# Mutating a minibinder against a Clostridium N-acetyltransferase domain-containing protein

The target was an N-acetyltransferase domain-containing protein from Clostridium.

Target sequence: MIEYDRRYFDKREEKIIDTLLQVLEPMIPNVTVELFYESIRIVQLYEDDRLVVGFKILHEEKKVELNCIIIPLKVKPKGIGDRIISAFLEVDKEFDYSFYITNIVTHKWYEKLLNSGAEEYGENGLYIDSIKWKPVEQNWLK

Starting binder sequence: MTEEEAERRVRSFLRKLREGIATREELIENARLFLRFSPEELRALKAEVGGDAELSIDFELFAR

Predicted structure:
Amino acid sequence: MIEYDRRYFDKREEKIIDTLLQVLEPMIPNVTVELFYESIRIVQLYEDDRLVVGFKILHEEKKVELNCIIIPLKVKPKGIGDRIISAFLEVDKEFDYSFYITNIVTHKWYEKLLNSGAEEYGENGLYIDSIKWKPVEQNWLK
Amino acid sequence: MTEEEAERRVRSFLRKLREGIATREELIENARLFLRFSPEELRALKAEVGGDAELSIDFELFAR
Repeated sequence: MIEYDRRYFDKREEKIIDTLLQVLEPMIPNVTVELFYESIRIVQLYEDDRLVVGFKILHEEKKVELNCIIIPLKVKPKGIGDRIISAFLEVDKEFDYSFYITNIVTHKWYEKLLNSGAEEYGENGLYIDSIKWKPVEQNWLK
Repeated sequence: MTEEEAERRVRSFLRKLREGIATREELIENARLFLRFSPEELRALKAEVGGDAELSIDFELFAR
């Protein structure tokens, strides 16, 4: 069940959250939504006390930054990150927002994203352009 | 705490993060350790832990 208090979010924010929850629900069914900071629009999705996804919505710059992602090993099919990225790209394009991933820890994942068309953004971050990005493992959907 | 002890604790927590089993409280408890190291040192520690996990964390959100 994926219910959260919508009174804290505007319609654009709701659409981003709802799109992401649709991707997560089949694999992580008990996700809850928190607004971590109201003034900075930092949204965090938790399974119980465990952080799964965190992102920053920067309305003035028309940007979304995925700054936390921690996927449990039990639900780690190859390409779950690609599904999350695709969800952000689809909904961010609807609002003409740019999408970034920041604070990447895992070098292999960083390189995979670069090889898929992402561009460097800061020290451990990547910009992902929906037109150029070609996920290497997209054919696993077959 | 010594630099060697701090490195051991960072490695241990990175392995826990790679497995996806880190609570909000654990992130808060460990965030300042990560901020003690330069980006180059952190890259070395992250590479040493290895793996292909899809993992991103903004430790500054949790630092006190």

All structures and outcomes here are computational predictions, untested by experiment.

## 1. D52E

D52E was predicted to be strongly deleterious. Binder Asp52, in a loop, lay against target Lys108, and the longer glutamate added a salt bridge to it. However, the binder lost contacts with target Leu73, Asp49 and Asn67, suggesting that the new ion pair came at the expense of the wider fit.

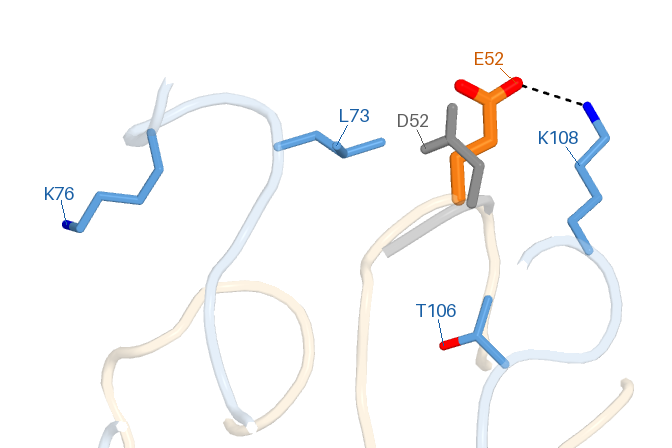
D52E near target Leu73, Lys76 and Lys108, with the old side chain gray, the new one orange and target residues blue. These views use one predicted model apiece and draw its polar contacts as dashes; some don't hold up in repeat predictions, and the text doesn't count them.

## 2. L61A

L61A was also predicted to be strongly deleterious. Binder loop residue Leu61 only grazed target Phe36, Ile42, Gln44, Asn67 and Cys68, yet with alanine the binder could not be placed reliably. A larger side chain may have been needed to cover this patch.

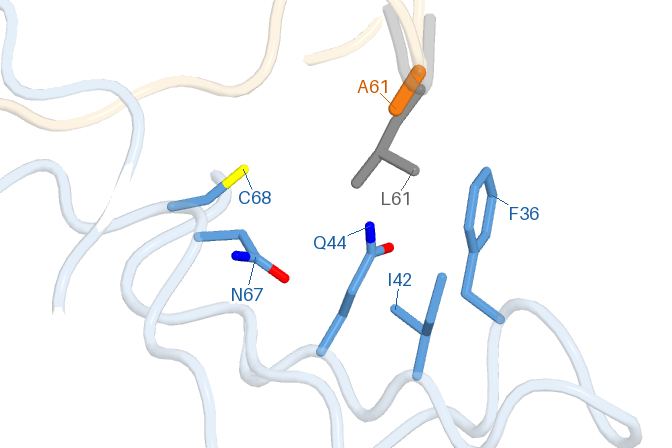
L61A with target Phe36, Ile42, Gln44, Asn67 and Cys68.

## 3. K46N

The prediction for K46N was strongly beneficial, making this mutant the running best. Lysine and asparagine both rested against target Val105 from the binder's third helix. Elsewhere, binder Leu17 gained target Ile70, binder Pro39 gained target Asn124, and the backbone hydrogen bond to target Leu73 passed from binder Glu19 to Arg18. Binder Arg43 lost its salt bridge to target Glu123. A shorter, uncharged residue may have let the helices settle better, though the local contacts did not explain the gain.

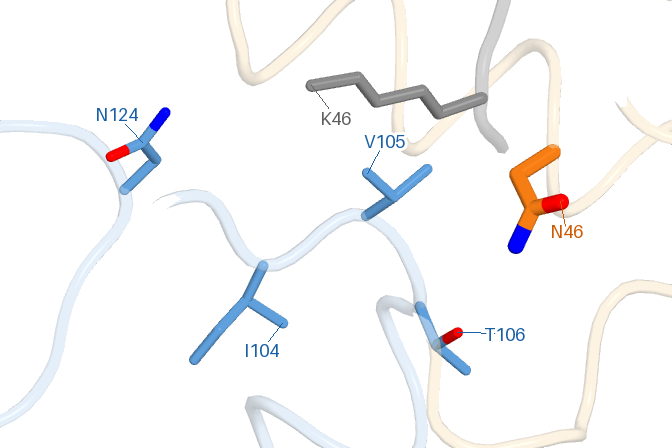
K46N with target Ile104, Val105, Thr106 and Asn124.

## 4. E19M

E19M came out neutral in the prediction and was not kept. Glu19, in the binder's first helix, had hydrogen-bonded through its backbone to target Lys74, whereas methionine merely brushed target Pro72. Binder Ala53 also lost target Leu73, apparently at little cost.

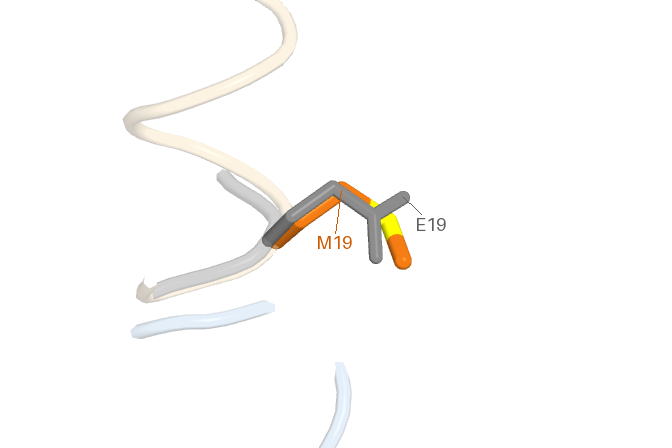
E19M, with no target residue close enough to be drawn.

## 5. E54I

E54I was predicted to be beneficial and joined K46N in the running best. Glu54, on the binder's strand, had lain against target Gly81 and Trp109. Isoleucine kept Trp109, added target Ile69 and Ile71, and paired its backbone with Ile71. A β-branched hydrocarbon favors strand geometry and probably suited these nonpolar neighbors better than a carboxylate. Binder Ser56 also gained target Ile104, and binder Asp52 gained target Leu73.

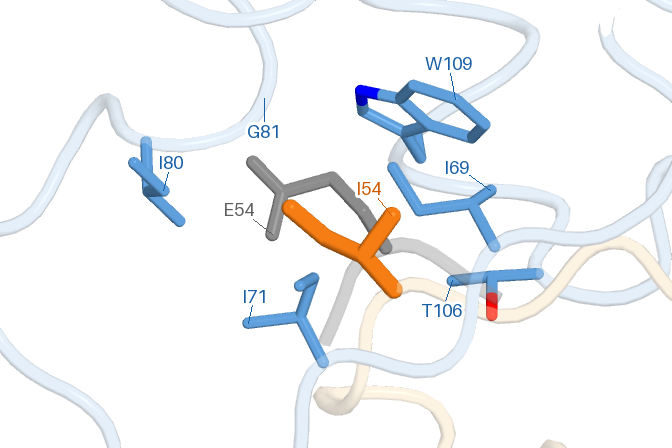
E54I with target Ile69, Ile71, Gly81 and Trp109.

## 6. F62S

A strongly deleterious effect was predicted for F62S. Phe62, in the binder's terminal loop, had leaned on target Leu51, which the small, polar serine scarcely reached. Binder Leu61 and Arg64 found new contacts, but these apparently could not replace the ring, and binder Ser56 lost target Ile104.

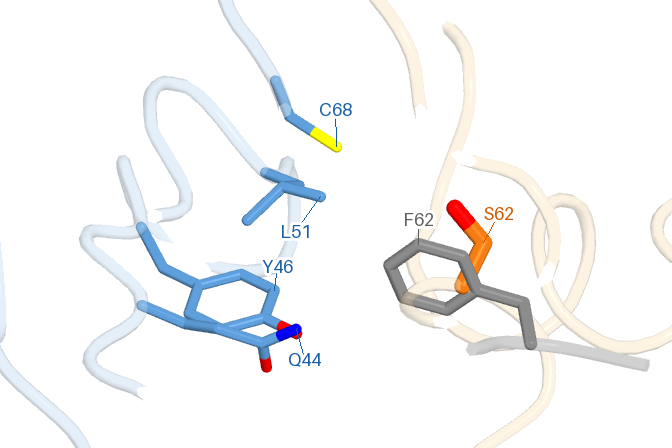
F62S with target Gln44, Tyr46, Leu51 and Cys68.

## 7. L14F/R18K/E19V

Together, L14F/R18K/E19V in the binder's first helix were predicted to be deleterious. Phe14 pressed more closely on target Val105 than leucine had, Lys18 preserved arginine's contacts with target Leu73, and Val19 remained peripheral. Binder Leu61 lost target Ile42, but no single mutation could be blamed.

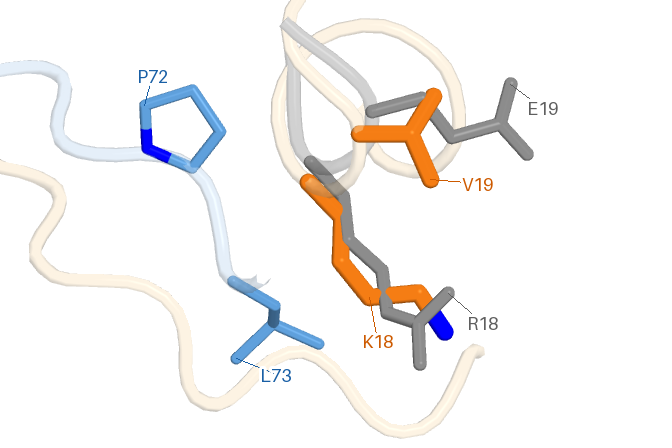
R18K and E19V with target Pro72 and Leu73.

## 8. L55V

L55V was predicted to be deleterious. Leu55, on the binder's strand, sat against target Ile70 while its backbone bonded to target Val105 and Thr106. Valine kept those hydrogen bonds but exchanged the Ile70 contact for Val105, so it was probably too short to fill the same space.

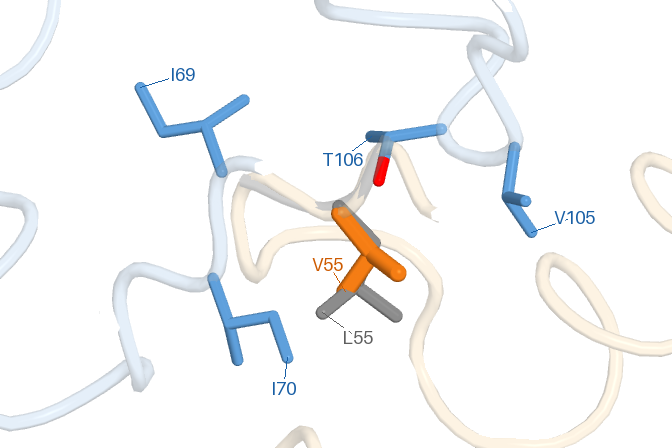
L55V with target Ile69, Ile70, Val105 and Thr106.

## 9. L55H

With L55H, the predicted effect was strongly deleterious. Histidine left target Ile70 for Ile69, Ile71 and Trp109, the neighbors of binder Ile54, which itself lost its packing against Ile71. The backbone pairing changed too, suggesting that the polar ring disturbed the strand's fit.

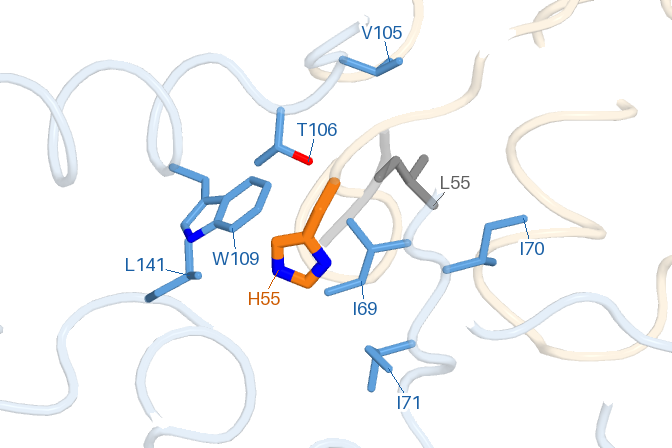
L55H with target Ile69, Ile70, Ile71, Val105 and Trp109.

## 10. R43H/I57T/D58N

R43H/I57T/D58N was predicted to be strongly deleterious, leaving no dependable model of the complex. On the binder, Arg43 had contacted target Val105 and His107, Ile57 had covered target Ile70, and Ile57 and Asp58 had paired with the backbone of target Asn103 and Asn67, respectively. A smaller, more polar residue beside Ile70 was one plausible cost, but the mutations were not separated.

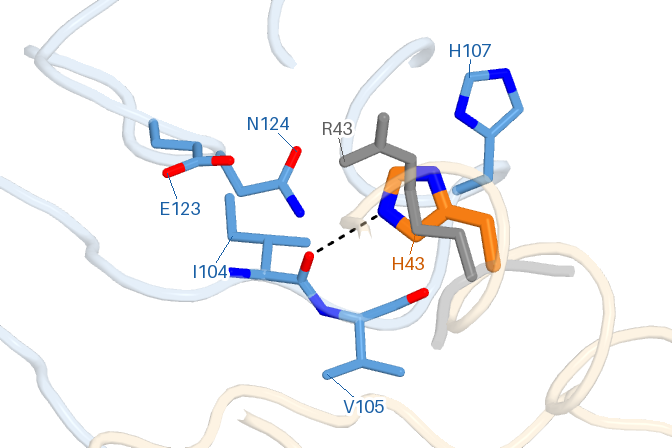
R43H with target Val105, His107, Glu123 and Asn124.

## 11. I21E/A22Q/A53M

The loop mutant I21E/A22Q/A53M was predicted to be neutral and was set aside. Binder Glu21 just reached target Arg50, while binder Gln22 lay against Arg50 and hydrogen-bonded to the backbone of target Leu51. Binder Met53 lost alanine's contact with target Pro72, and binder Ile57 lost target Ile70. Gains and losses may have cancelled.

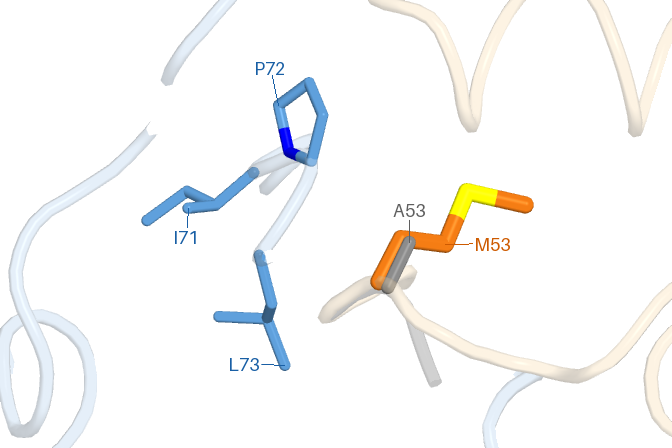
A53M with target Ile71, Pro72 and Leu73.

## 12. L14H/L17M/L55F

The prediction for L14H/L17M/L55F was strongly deleterious. Like the leucines they replaced, binder His14 skimmed target Val105, and binder Met17 and Phe55 contacted target Ile70. Binder Ile54 gained target Trp140 while binder Ser56 lost target Ile104, hinting at a displaced strand, although Phe55 was not tested alone.

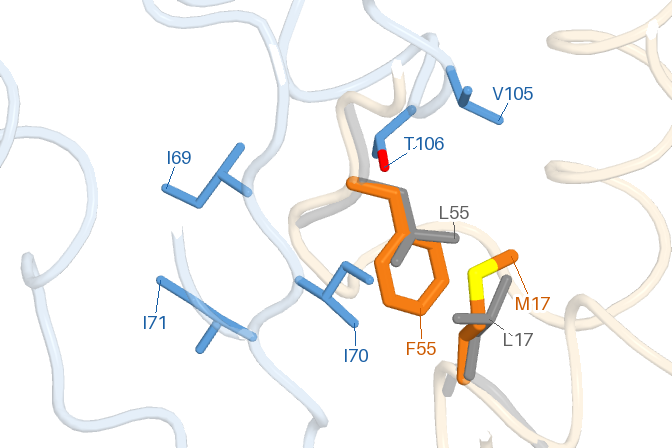
L55F and L17M with target Ile69, Ile70, Ile71 and Val105.

## 13. L14K/R43L/L55M

L14K/R43L/L55M was predicted to be strongly deleterious, and the binder's position became uncertain. The mutant put a charge near target Val105, removed the arginine lying against target Val105 and His107, and placed a flexible methionine where leucine had met target Ile70. Any of these could have contributed.

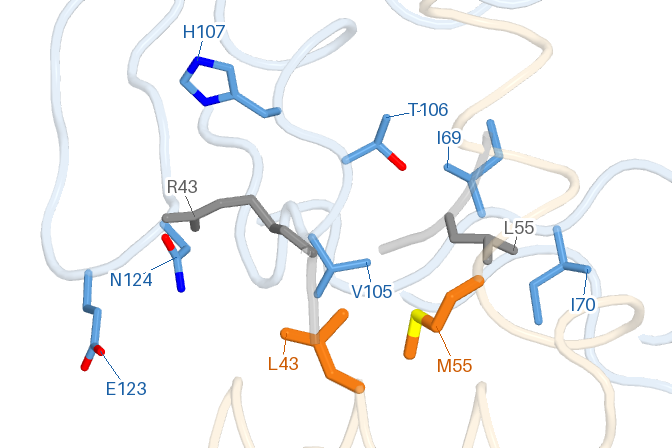
L55M and R43L with target Ile70, Val105, Thr106 and His107.

## 14. L55Y

L55Y alone gave a strongly deleterious prediction. Tyrosine retained backbone pairing with target Val105 but lost leucine's contacts with target Ile70 and Thr106. Binder Ser56 moved from target Ile104 to Cys68, and binder Asp52 lost target Leu73, as though the bulky ring had shifted the strand.

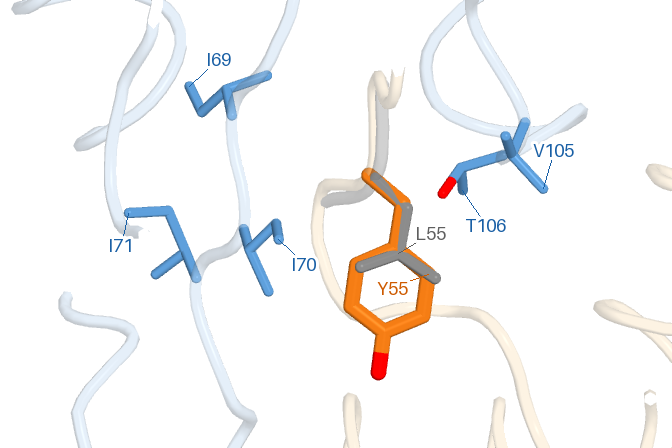
L55Y with target Ile69, Ile70, Val105 and Thr106.

## 15. A53I

A53I was predicted to be neutral, so alanine stayed. Either residue in this binder loop touched target Pro72 and bonded through its backbone to target Thr106. Contacts around target Leu73 were reshuffled, and binder Arg18 approached the like-charged target Lys74. The extra bulk seemed tolerated but unrewarded.

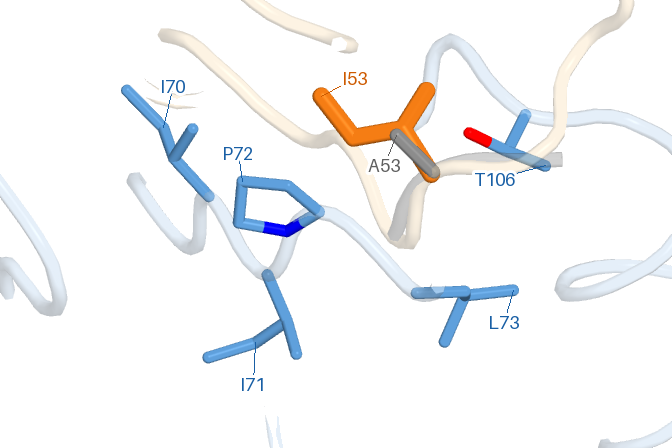
A53I with target Ile71, Pro72, Leu73 and Thr106.

## 16. R24H/R43A/L61R

R24H/R43A/L61R was predicted to be beneficial, and all three mutations entered the running best. In the binder's second helix, His24 gave up arginine's salt bridge to target Glu34 and hydrogen bond to target Tyr46, but nestled against Tyr46 and target Leu51. Binder Ala43 largely withdrew from target Val105 and His107.

Binder Arg61 kept leucine's contacts with target Phe36 and Ile42 and added hydrogen bonds to target Gln44 and Asn67, despite the nearby positive charge of target Lys56. Arginine's hydrocarbon stem and polar tip plausibly suited this mixed patch, but the credit belonged to the combination.

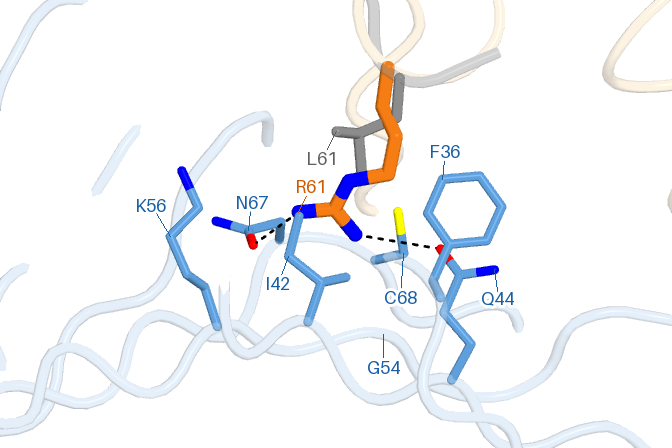
L61R with target Phe36, Ile42, Gln44, Lys56 and Asn67.

## 17. L55Y

Repeated on the new running best, L55Y was again predicted to be strongly deleterious. This time tyrosine preserved leucine's contacts with target Ile70, Val105 and Thr106, so losing them could not be the general explanation. Binder Ser56 again traded target Ile104 for Cys68, consistent with a subtler distortion of the strand.

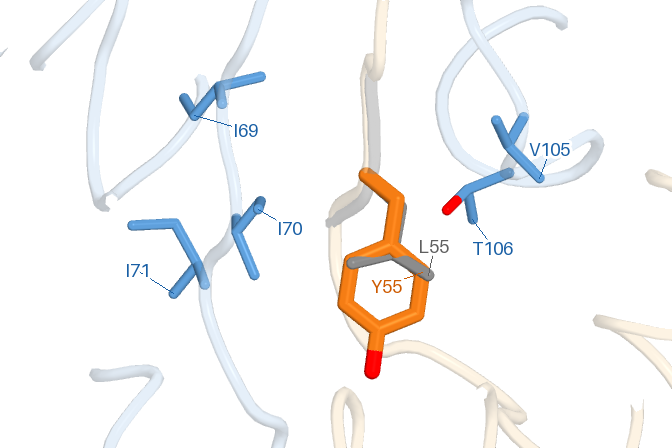
L55Y with target Ile70, Ile71, Val105 and Thr106.

## 18. E40K/A43L/D52E

For E40K/A43L/D52E, the prediction was strongly deleterious. Binder Lys40 removed a like-charge approach to target Glu123 but found no stable partner, and binder Leu43 contacted target Val105, Thr106 and His107. Binder Glu52 formed the salt bridge to target Lys108 while losing target Leu73. Its earlier result made D52E a suspect, though it was not isolated here.

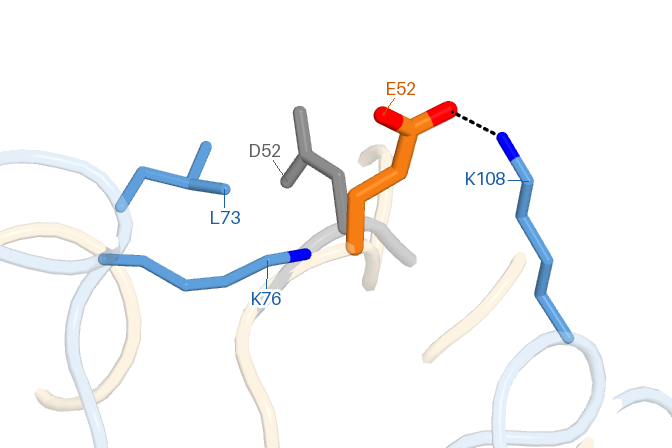
D52E with target Leu73, Lys76 and Lys108.

## 19. A43Y

A43Y was neutral by prediction and was not adopted. From the binder's third helix, tyrosine lay against target Val105 and His107, which alanine had hardly reached, and binder Leu55 gained packing against Val105. Covering more of this surface apparently added little.

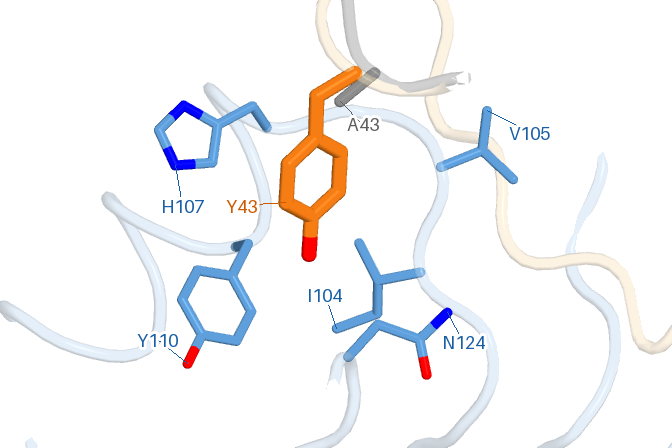
A43Y with target Val105, His107, Tyr110 and Asn124.

## What the predictions favor

The best design overall was mutant 16, carrying R24H/R43A/K46N/E54I/L61R. It had a confidently modelled interface and was predicted to be far better than the starting binder.

Final binder sequence: MTEEEAERRVRSFLRKLREGIATHEELIENARLFLRFSPEELAALNAEVGGDAILSIDFERFAR

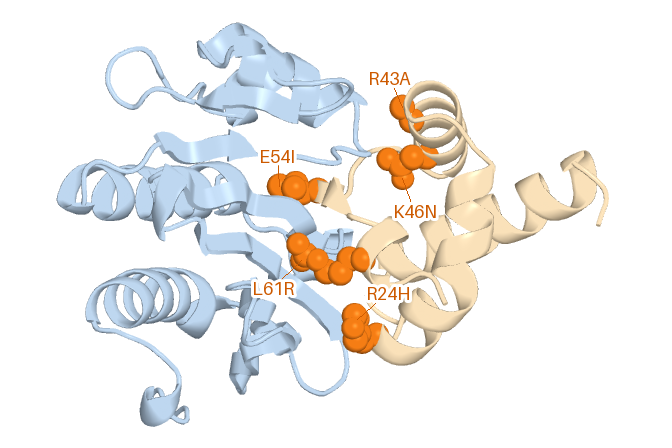
The final complex, with the target pale blue, the binder pale orange and side chains that differ from the start as orange spheres.

The predictions favored an interface built on binder residues 54 to 58, whose backbone paired with target Asn67, Ile69 and Ile71 on one side and Asn103, Val105 and Thr106 on the other. Position 54 preferred hydrophobic isoleucine to glutamate beside target Ile69, Ile71 and Trp109. Position 55 preferred leucine, against target Ile70, to every shorter, polar or aromatic residue tried alone. Binder Leu17 and Ile57 also covered Ile70, and binder Ser56 hydrogen-bonded to the target backbone, although none of these was varied alone.

Beyond the strand, the models favored a substantial side chain at binder position 61, with arginine in the best combination, and phenylalanine at 62 against target Leu51. Asparagine was preferred to lysine at binder position 46, and His24 fitted beside target Tyr46 and Leu51. Binder positions 19, 43 and 53 tolerated the single substitutions tried.

The changes to avoid, by these predictions, were replacing binder Leu55, shrinking binder residues 61 or 62, and lengthening binder Asp52 to reach target Lys108. An added salt bridge or contact did not by itself make a better design.